Mutating a minibinder against RimM

The target is ribosome maturation factor RimM from Prochlorococcus marinus. Every structure and binding outcome here is a computational prediction, and none comes from an assay.

Target sequence: MFEKDKWMTIGEIVAPQGLRGDLRIKPSSDFPERFTKPGKRWIQKTDELPTEIKLTKGKLIPGKSIYVLSIEGVSTRSSAEEIIGWKLVIPIDSRPMLSKDEYHYHDLIGLEARRGPSKALIGYVTDLIKGGNDLLEIELVEGKKVLVPFVKEIVPEIEIKEKWLLINPPPGLLEL

Starting binder: MRFKFLDLEKYSKEELREYAFRLIELAIEVYERTLRENGKPDYERVERIYRLAEFFYRYYVLR

Predicted complex (target, then binder):
């Protein structure tokens, strides 16, 4: 098998940006931090092994699906032009581990929503709404759908293996 | 796709106001996203997000 199976492409270098070696990246990843958080990355010329680089800065161009990156050692337009067409890659096993405060969609969908000390069933998680403020959609047992902020104060316990979560809603939340 | 679990106890009053305003922005995002993806906005979900934003502001920001 080719070494490609150990690497994941997250974008392509498509153009220089300015005169100081900045690079325009067309992303193929939905994780903005892969382009904005300083640290190790790799660039890969077609059919060659990846070369380690250090990302020093990255920013999304407003209104476009293009990032502008700065790479240590690439400080002129000429050096930026030499790597146009190369892929931006990361090791497949270095994909970010979920932090303790992050959950996958498939882990949360279908969980029982329970309430109170008795952990009484009140409904089921039917969807999640992703945005700056993530929300759970819960269908209550009587059929009504409600939105619940995905926050520790309102959802104090989440038990993925046992397939339930606890809701501690402020008064009036479930009546909206 | 990953979802982030937040801890509002660590939020200042100003950050709680911002949380409430970001719910309004989320309603706009849902309107645009569902229009783009499905050909029409999900009006019910948009309205629920707006009502949630108002509730959150009154409960967590106002006393």

The binder has 63 residues, so higher residue numbers belong to the target, and lower ones belong to the binder unless stated otherwise. Its short opening strand pairs with a target strand through backbone hydrogen bonds from F3 to Y103 and from F5 to D101. Its first helix lays Y19, L23 and L26 across a surface formed by I129, N133, L135 and V151. On its second helix, R45 forms salt bridges with D127 and E137, L52 rests on L135 and P149, and F55 meets the target's C-terminal stretch from P170 to L176.

Each mutant is made from, and compared with, the best design so far, called the template.

1. Problem: What does F55W do to the binder's predicted affinity? Solution: It raises it. On the second helix, F55 lies against P170, P171, G172, L173 and L176. Tryptophan covers much the same patch and adds a hydrogen bond to the backbone of P171. Its ring NH, a donor that phenylalanine lacks, plausibly accounts for the gain. This mutant becomes the template.

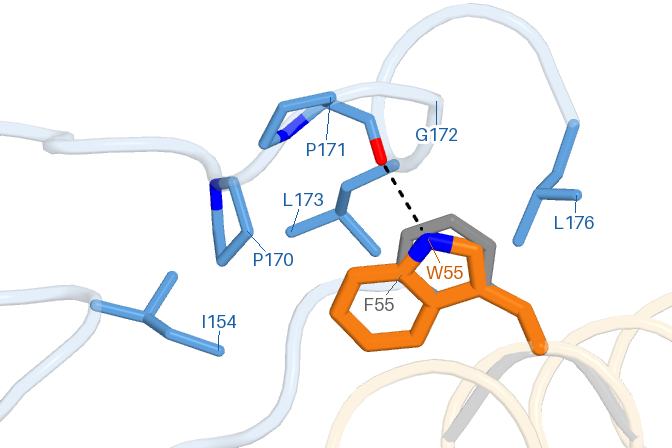
F55W is shown with the old side chain in gray, the new one in orange, and target residues including P170, P171 and L173 in blue. Each close-up shows one of several predicted models, with close polar atoms joined by dashes; the text goes by what most predictions agree on, which may be fewer bonds.

2. Problem: If R2L, E9S and I28F are made together, would you expect a stronger or weaker binder? Solution: Stronger, by prediction. On the strand, L2 gives up arginine's salt bridge with E102 but still touches H104. In the loop, S9 loses a backbone hydrogen bond to E153 while removing a negative charge close to that glutamate. Position 28, on the first helix, has no lasting target contact before or after. Relief of charge repulsion may help, although no mutation is isolated. All three enter the template.

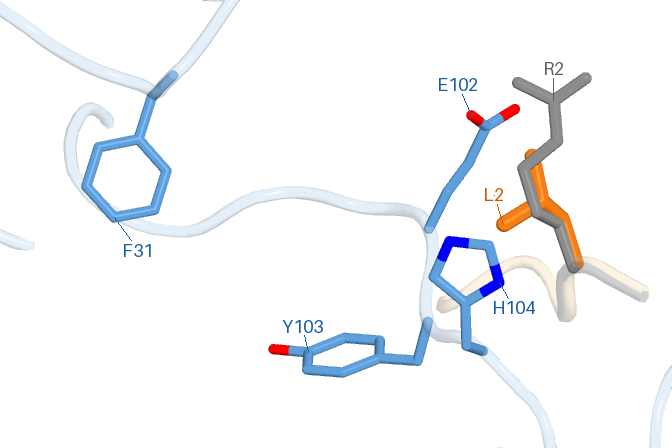
R2L is shown beside target residues F31, E102, Y103 and H104.

3. Problem: What would you expect L6Y, R22E and Y59F to do to binding strength, if anything? Solution: They probably weaken it. Loop residue L6 makes backbone hydrogen bonds with F150 and K152, and Y6 keeps only the latter. E22 gains a hydrogen bond to N133, which arginine only grazes, and F59 stays on P170 and P171. The bulky tyrosine may displace the loop, but its share of the loss is uncertain. The template stands.

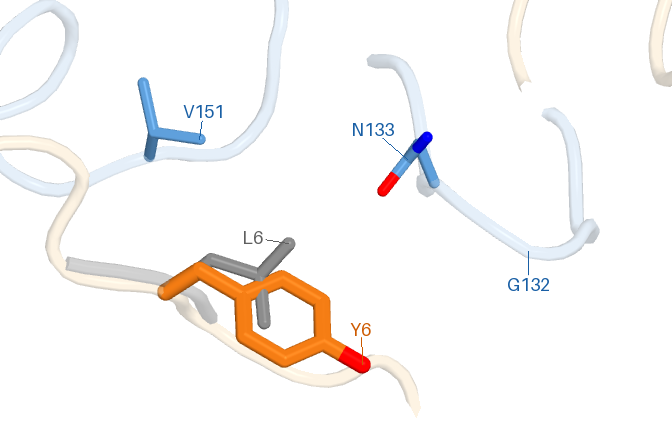
L6Y is shown near G132, N133 and V151, with the old binder overlaid on the new pose.

4. Problem: Is the mutant with L23F and L52I predicted to bind more tightly than the template? Solution: No, less tightly. F23 reaches beyond L135 to N133 and P149. On the other helix, I52 leaves L135 and P149 for L147, keeping L176. Y19 also loses V151, and R51 loses its hydrogen bond to L176. A larger ring and a shifted branch point may disturb how the helices sit, and either could be responsible. Neither is kept.

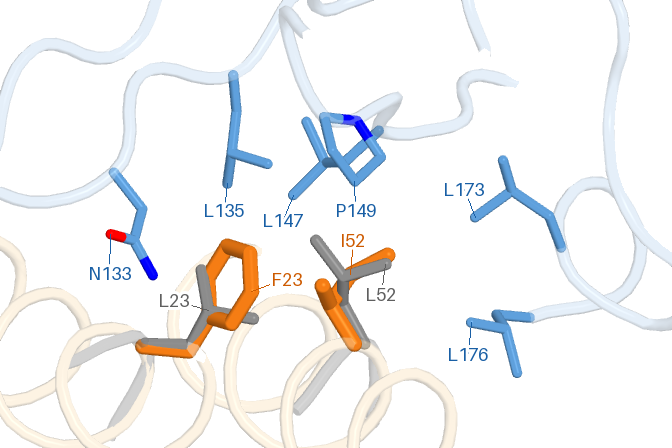
L52I and L23F are shown among N133, L135, L147, P149 and L176.

5. Problem: What does L26W do to the computed affinity? Solution: It lowers it. On the first helix, W26 retains leucine's contacts with I129 and L135 and adds G131. Although F3 and R22 gain contacts, R33 loses its hydrogen bond to K130, R45 its salt bridge with D127, and Y19 its contact with V151. The large ring seems to fit only at the expense of interactions elsewhere. L26 stays.

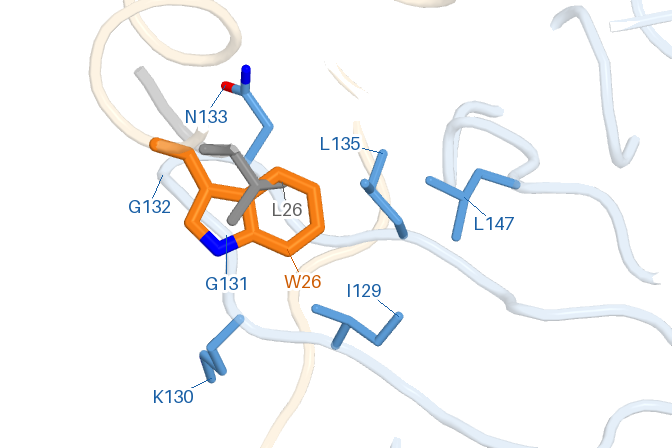
L26W is shown against I129, K130, G131 and L135.

6. Problem: With K4Y, would you predict a stronger or weaker binder? Solution: Neither; the prediction is comparable to before. This strand position hydrogen-bonds to D134 through its backbone, which works with either side chain. Tyrosine adds contact with E102, apparently to little effect. The template keeps K4.

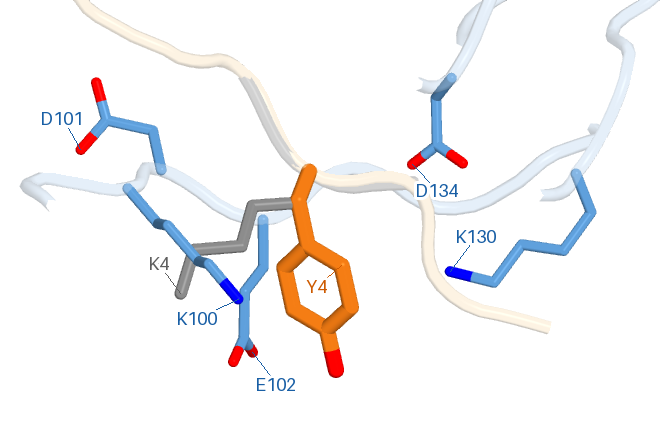
K4Y is shown near E102 and D134, with the old binder overlaid on the new pose.

7. Problem: What effect, if any, would you expect from L6A, V30K and L52V? Solution: They are expected to weaken binding. A6 preserves the loop's backbone hydrogen bonds, while K30 loses valine's faint contact with I129. V52 keeps P149 and L176 but trades L135 for L147, and R33 loses its hydrogen bond to K130. Valine, like isoleucine, branches close to the backbone and may suit helical position 52 less well than leucine, though neither is tested alone. The template is unchanged.

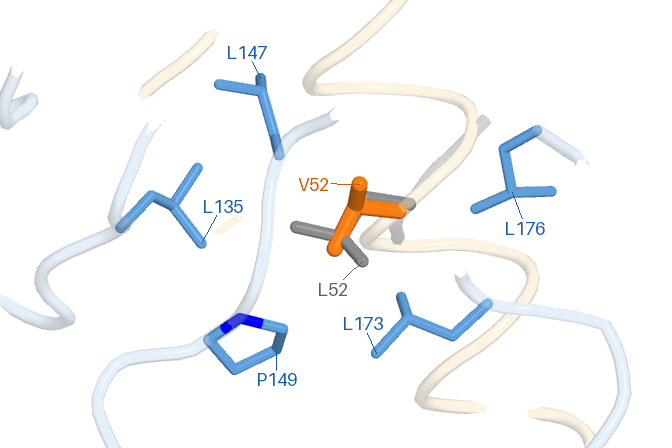
L52V is shown among L135, L147, P149 and L176.

8. Problem: Does the E29T mutant bind more tightly than the template in the model? Solution: No, about as tightly. E29, on the first helix, only brushes G131, and threonine makes no lasting contact, so the position appears peripheral. R51's hydrogen bond to L176 also disappears without evident cost. The mutation is not retained.

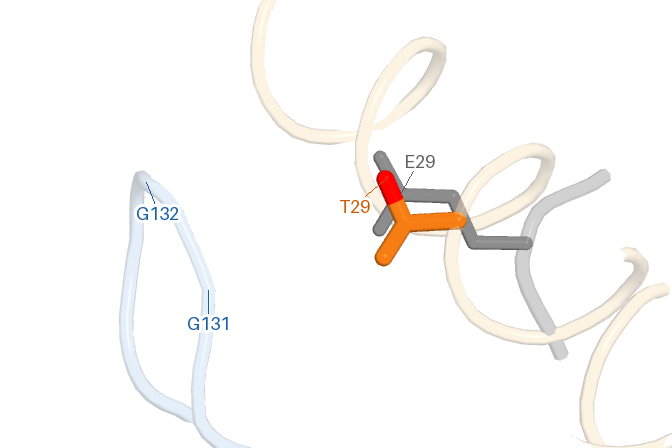
E29T is shown near G131 and G132.

9. Problem: What do F5L, R48W and L52W do to predicted affinity? Solution: They lower it sharply. L5 keeps the strand pairing and most of phenylalanine's contacts but no longer reaches V155. On the second helix, W48 extends from L147 to L173 and L176, while W52 keeps P149 and exchanges L135 and L176 for I154 and L173. Meanwhile L23 loses L135, L26 loses I129, and W55 loses L176. Two new tryptophans near W55 may crowd the interface, and the smaller L5 may contribute too. All three are discarded.

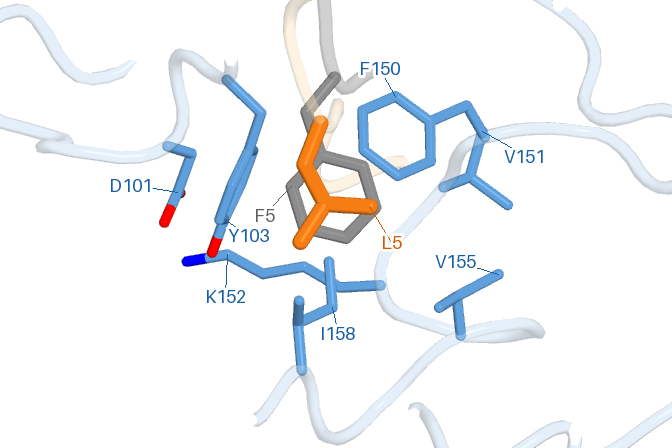
F5L is shown among D101, Y103, F150, V155 and I158.

10. Problem: If K4W, L6E and L23Y are combined, would you call the modelled binder stronger or weaker? Solution: Weaker. W4 adds contacts with R95, P96 and M97, and Y23 adds N133 to L135. However, E6 loses the backbone hydrogen bond with F150 while picking up V151, and F5 loses both its backbone bond with D101 and its contact with Y103. Looser pairing along the strand and loop may outweigh the added surface, though no single mutation can be blamed. The template stands.

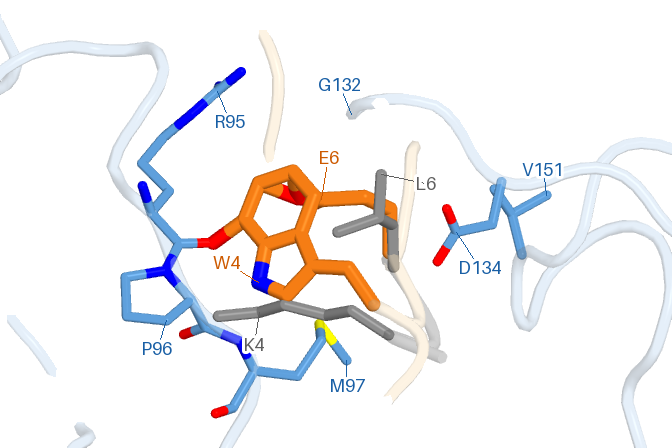
K4W and L6E are shown near R95, P96, M97 and V151, with the old binder overlaid on the new pose.

11. Problem: What would you expect M1T and R22Y to do to binding strength? Solution: Probably nothing. At the binder's N-terminus, T1 still touches K130 but lacks methionine's backbone hydrogen bond with Y105. On the first helix, Y22 skims N133 just as arginine does. Neither side chain appears to bear much load, and neither mutation is adopted.

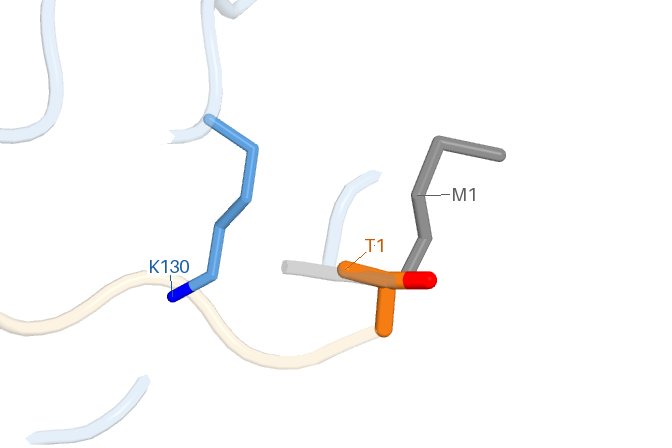
M1T is shown beside K130.

12. Problem: Is the L23S mutant computed to bind more tightly than the template? Solution: No, about equally tightly. Serine replaces leucine's nonpolar contact with L135 by a hydrogen bond to N133, while I49 comes into contact with L135. These changes may offset one another, which suggests that position 23 need not be hydrophobic. The template keeps leucine.

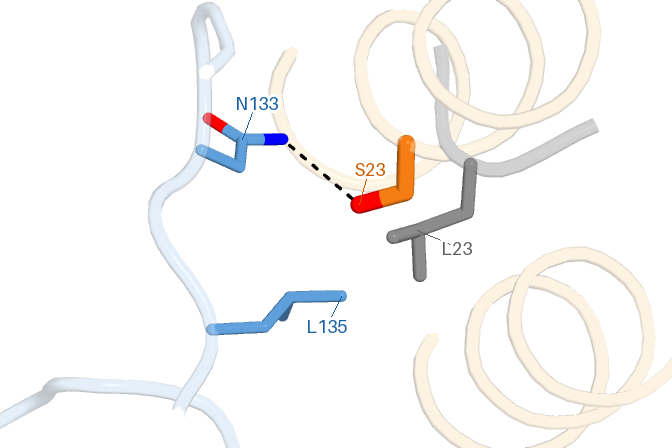
L23S is shown beside N133 and L135.

13. Problem: What do K4I and F5R do to the modelled affinity? Solution: They raise it. I4 keeps the backbone hydrogen bond to D134. R5 preserves the strand pairing and phenylalanine's contacts with F150, V151, K152, V155 and I158. It also adds a salt bridge with D101 and hydrogen bonds to Y103 and the backbones of V155 and P156. Arginine's hydrocarbon stem seems to replace the ring while its charged tip satisfies nearby polar groups. The contacts point to F5R, but K4I may also help, since isoleucine favors strands. Both join the template.

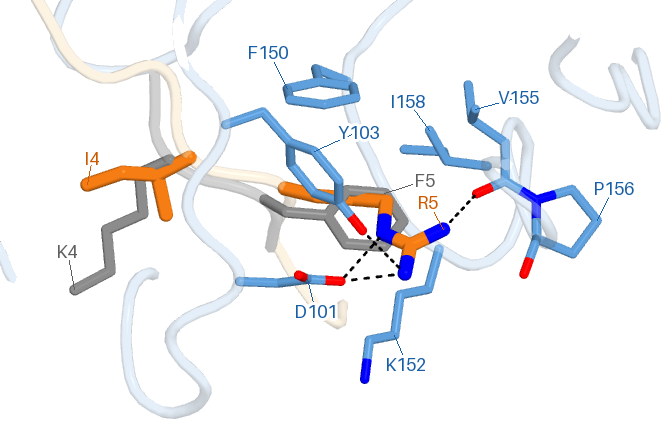
F5R and K4I are shown with D101, Y103, V155 and P156, with the old binder overlaid on the new pose.

14. Problem: With M1L, R33E and W55V, would you predict a stronger or weaker binder? Solution: The prediction is weaker. L1 touches K130 as methionine does, but E33 loses arginine's hydrogen bond to the K130 backbone. V55 holds L173 and L176 while giving up P170, G172 and the hydrogen bond to P171. R33E and W55V each remove a donor to the target's backbone, and either or both may explain the decline. None of the three is kept.

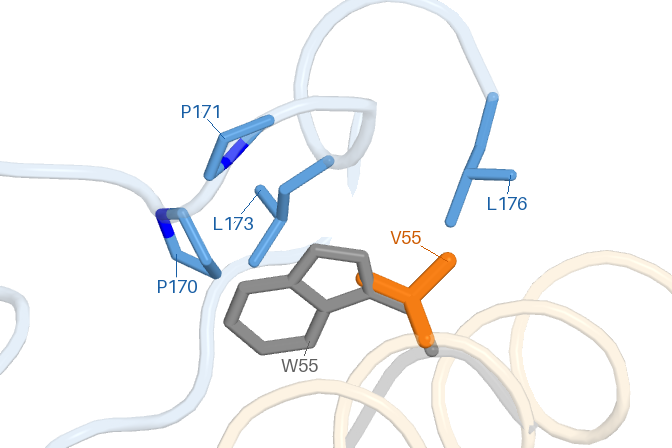
W55V is shown near P170, P171, L173 and L176, with the old binder overlaid on the new pose.

15. Problem: How would you expect I4K, L6V and S12N to change binding, if at all? Solution: Probably not at all. The restored K4 keeps the backbone bond to D134 and touches E102. V6 preserves the bonds with F150 and K152 and adds V151, while loop position 12 stays out of steady contact. Undoing K4I without evident cost supports F5R as the source of the earlier gain, although the accompanying mutations could mask a loss. The template stays as it is.

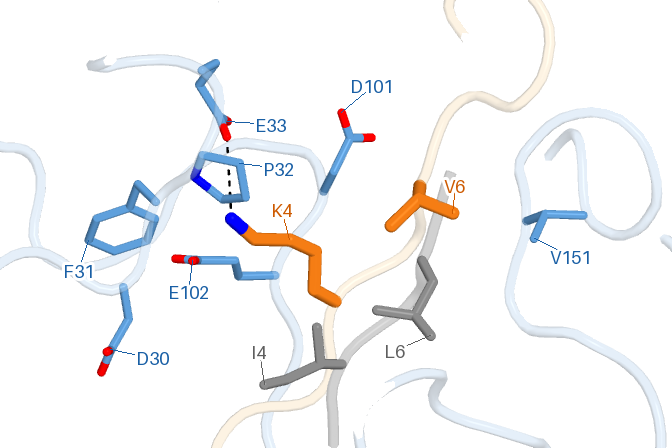
L6V and I4K are shown near target residues F31, D101, E102 and V151.

16. Problem: Is the L2I mutant predicted to bind more tightly than the template? Solution: No, about as tightly. On the strand, I2 keeps leucine's contact with H104 and backbone hydrogen bond to K130, and also reaches L98 and E102. The contacts do not explain why this extra surface brings no gain. L2 remains.

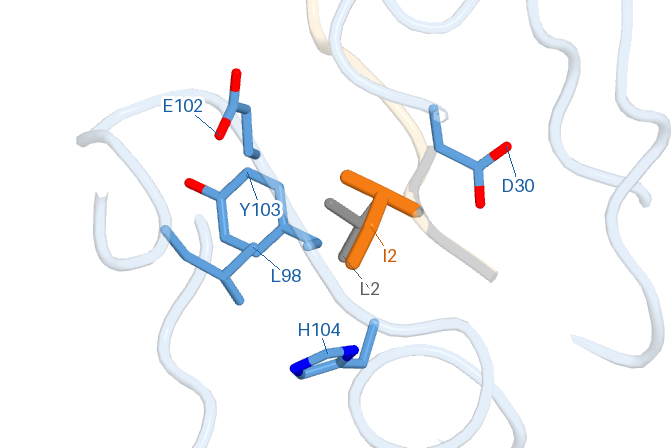
L2I is shown near L98, E102 and H104, with the old binder overlaid on the new pose.

The best design overall is mutant 13, which carries R2L, K4I, F5R, E9S, I28F and F55W. It is predicted to bind far better than the starting design, and its interface is modelled with confidence.

Final binder: MLFIRLDLSKYSKEELREYAFRLIELAFEVYERTLRENGKPDYERVERIYRLAEWFYRYYVLR

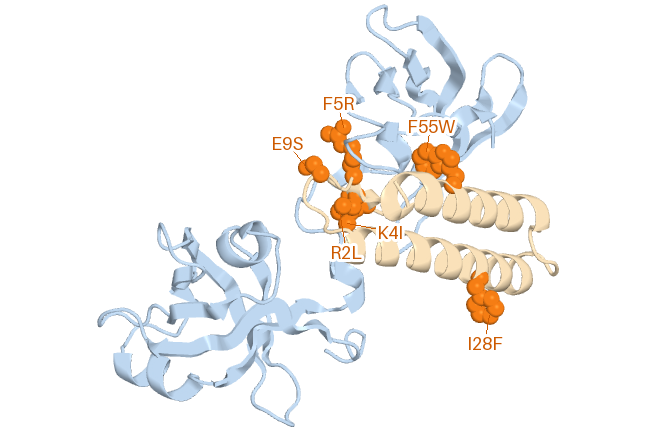
The final complex shows the target in pale blue and the binder in pale orange, with side chains that differ from the start as orange spheres.

The predictions favor a binder whose opening strand and loop keep their backbone bonds to D101, Y103, F150 and K152. F3 supplies an aromatic anchor, though it is never varied. Position 5 appears best served by arginine, which combines nonpolar contact with a charged, hydrogen-bonding tip. Positions 2 and 4 tolerate some variation, and an uncharged residue at 9 may help beside E153.

On the helices, the clearest preference is for tryptophan at 55, covering the target's C-terminal stretch and bonding to P171. The favored design keeps leucine at 26 and 52 against the hydrophobic surface around L135, and arginine at 33 and 45 for the K130 backbone and the acidic pair D127 and E137. Position 23 accepts leucine or serine.

The predictions disfavor tryptophan at 26. Less certainly, because these occur only in combinations, they also disfavor aromatics at 23, branching near the backbone at 52, tryptophans at 48 and 52, glutamate at 33 and valine at 55. Above all, they argue against adding bulk that costs the binder its existing hydrogen bonds and packing.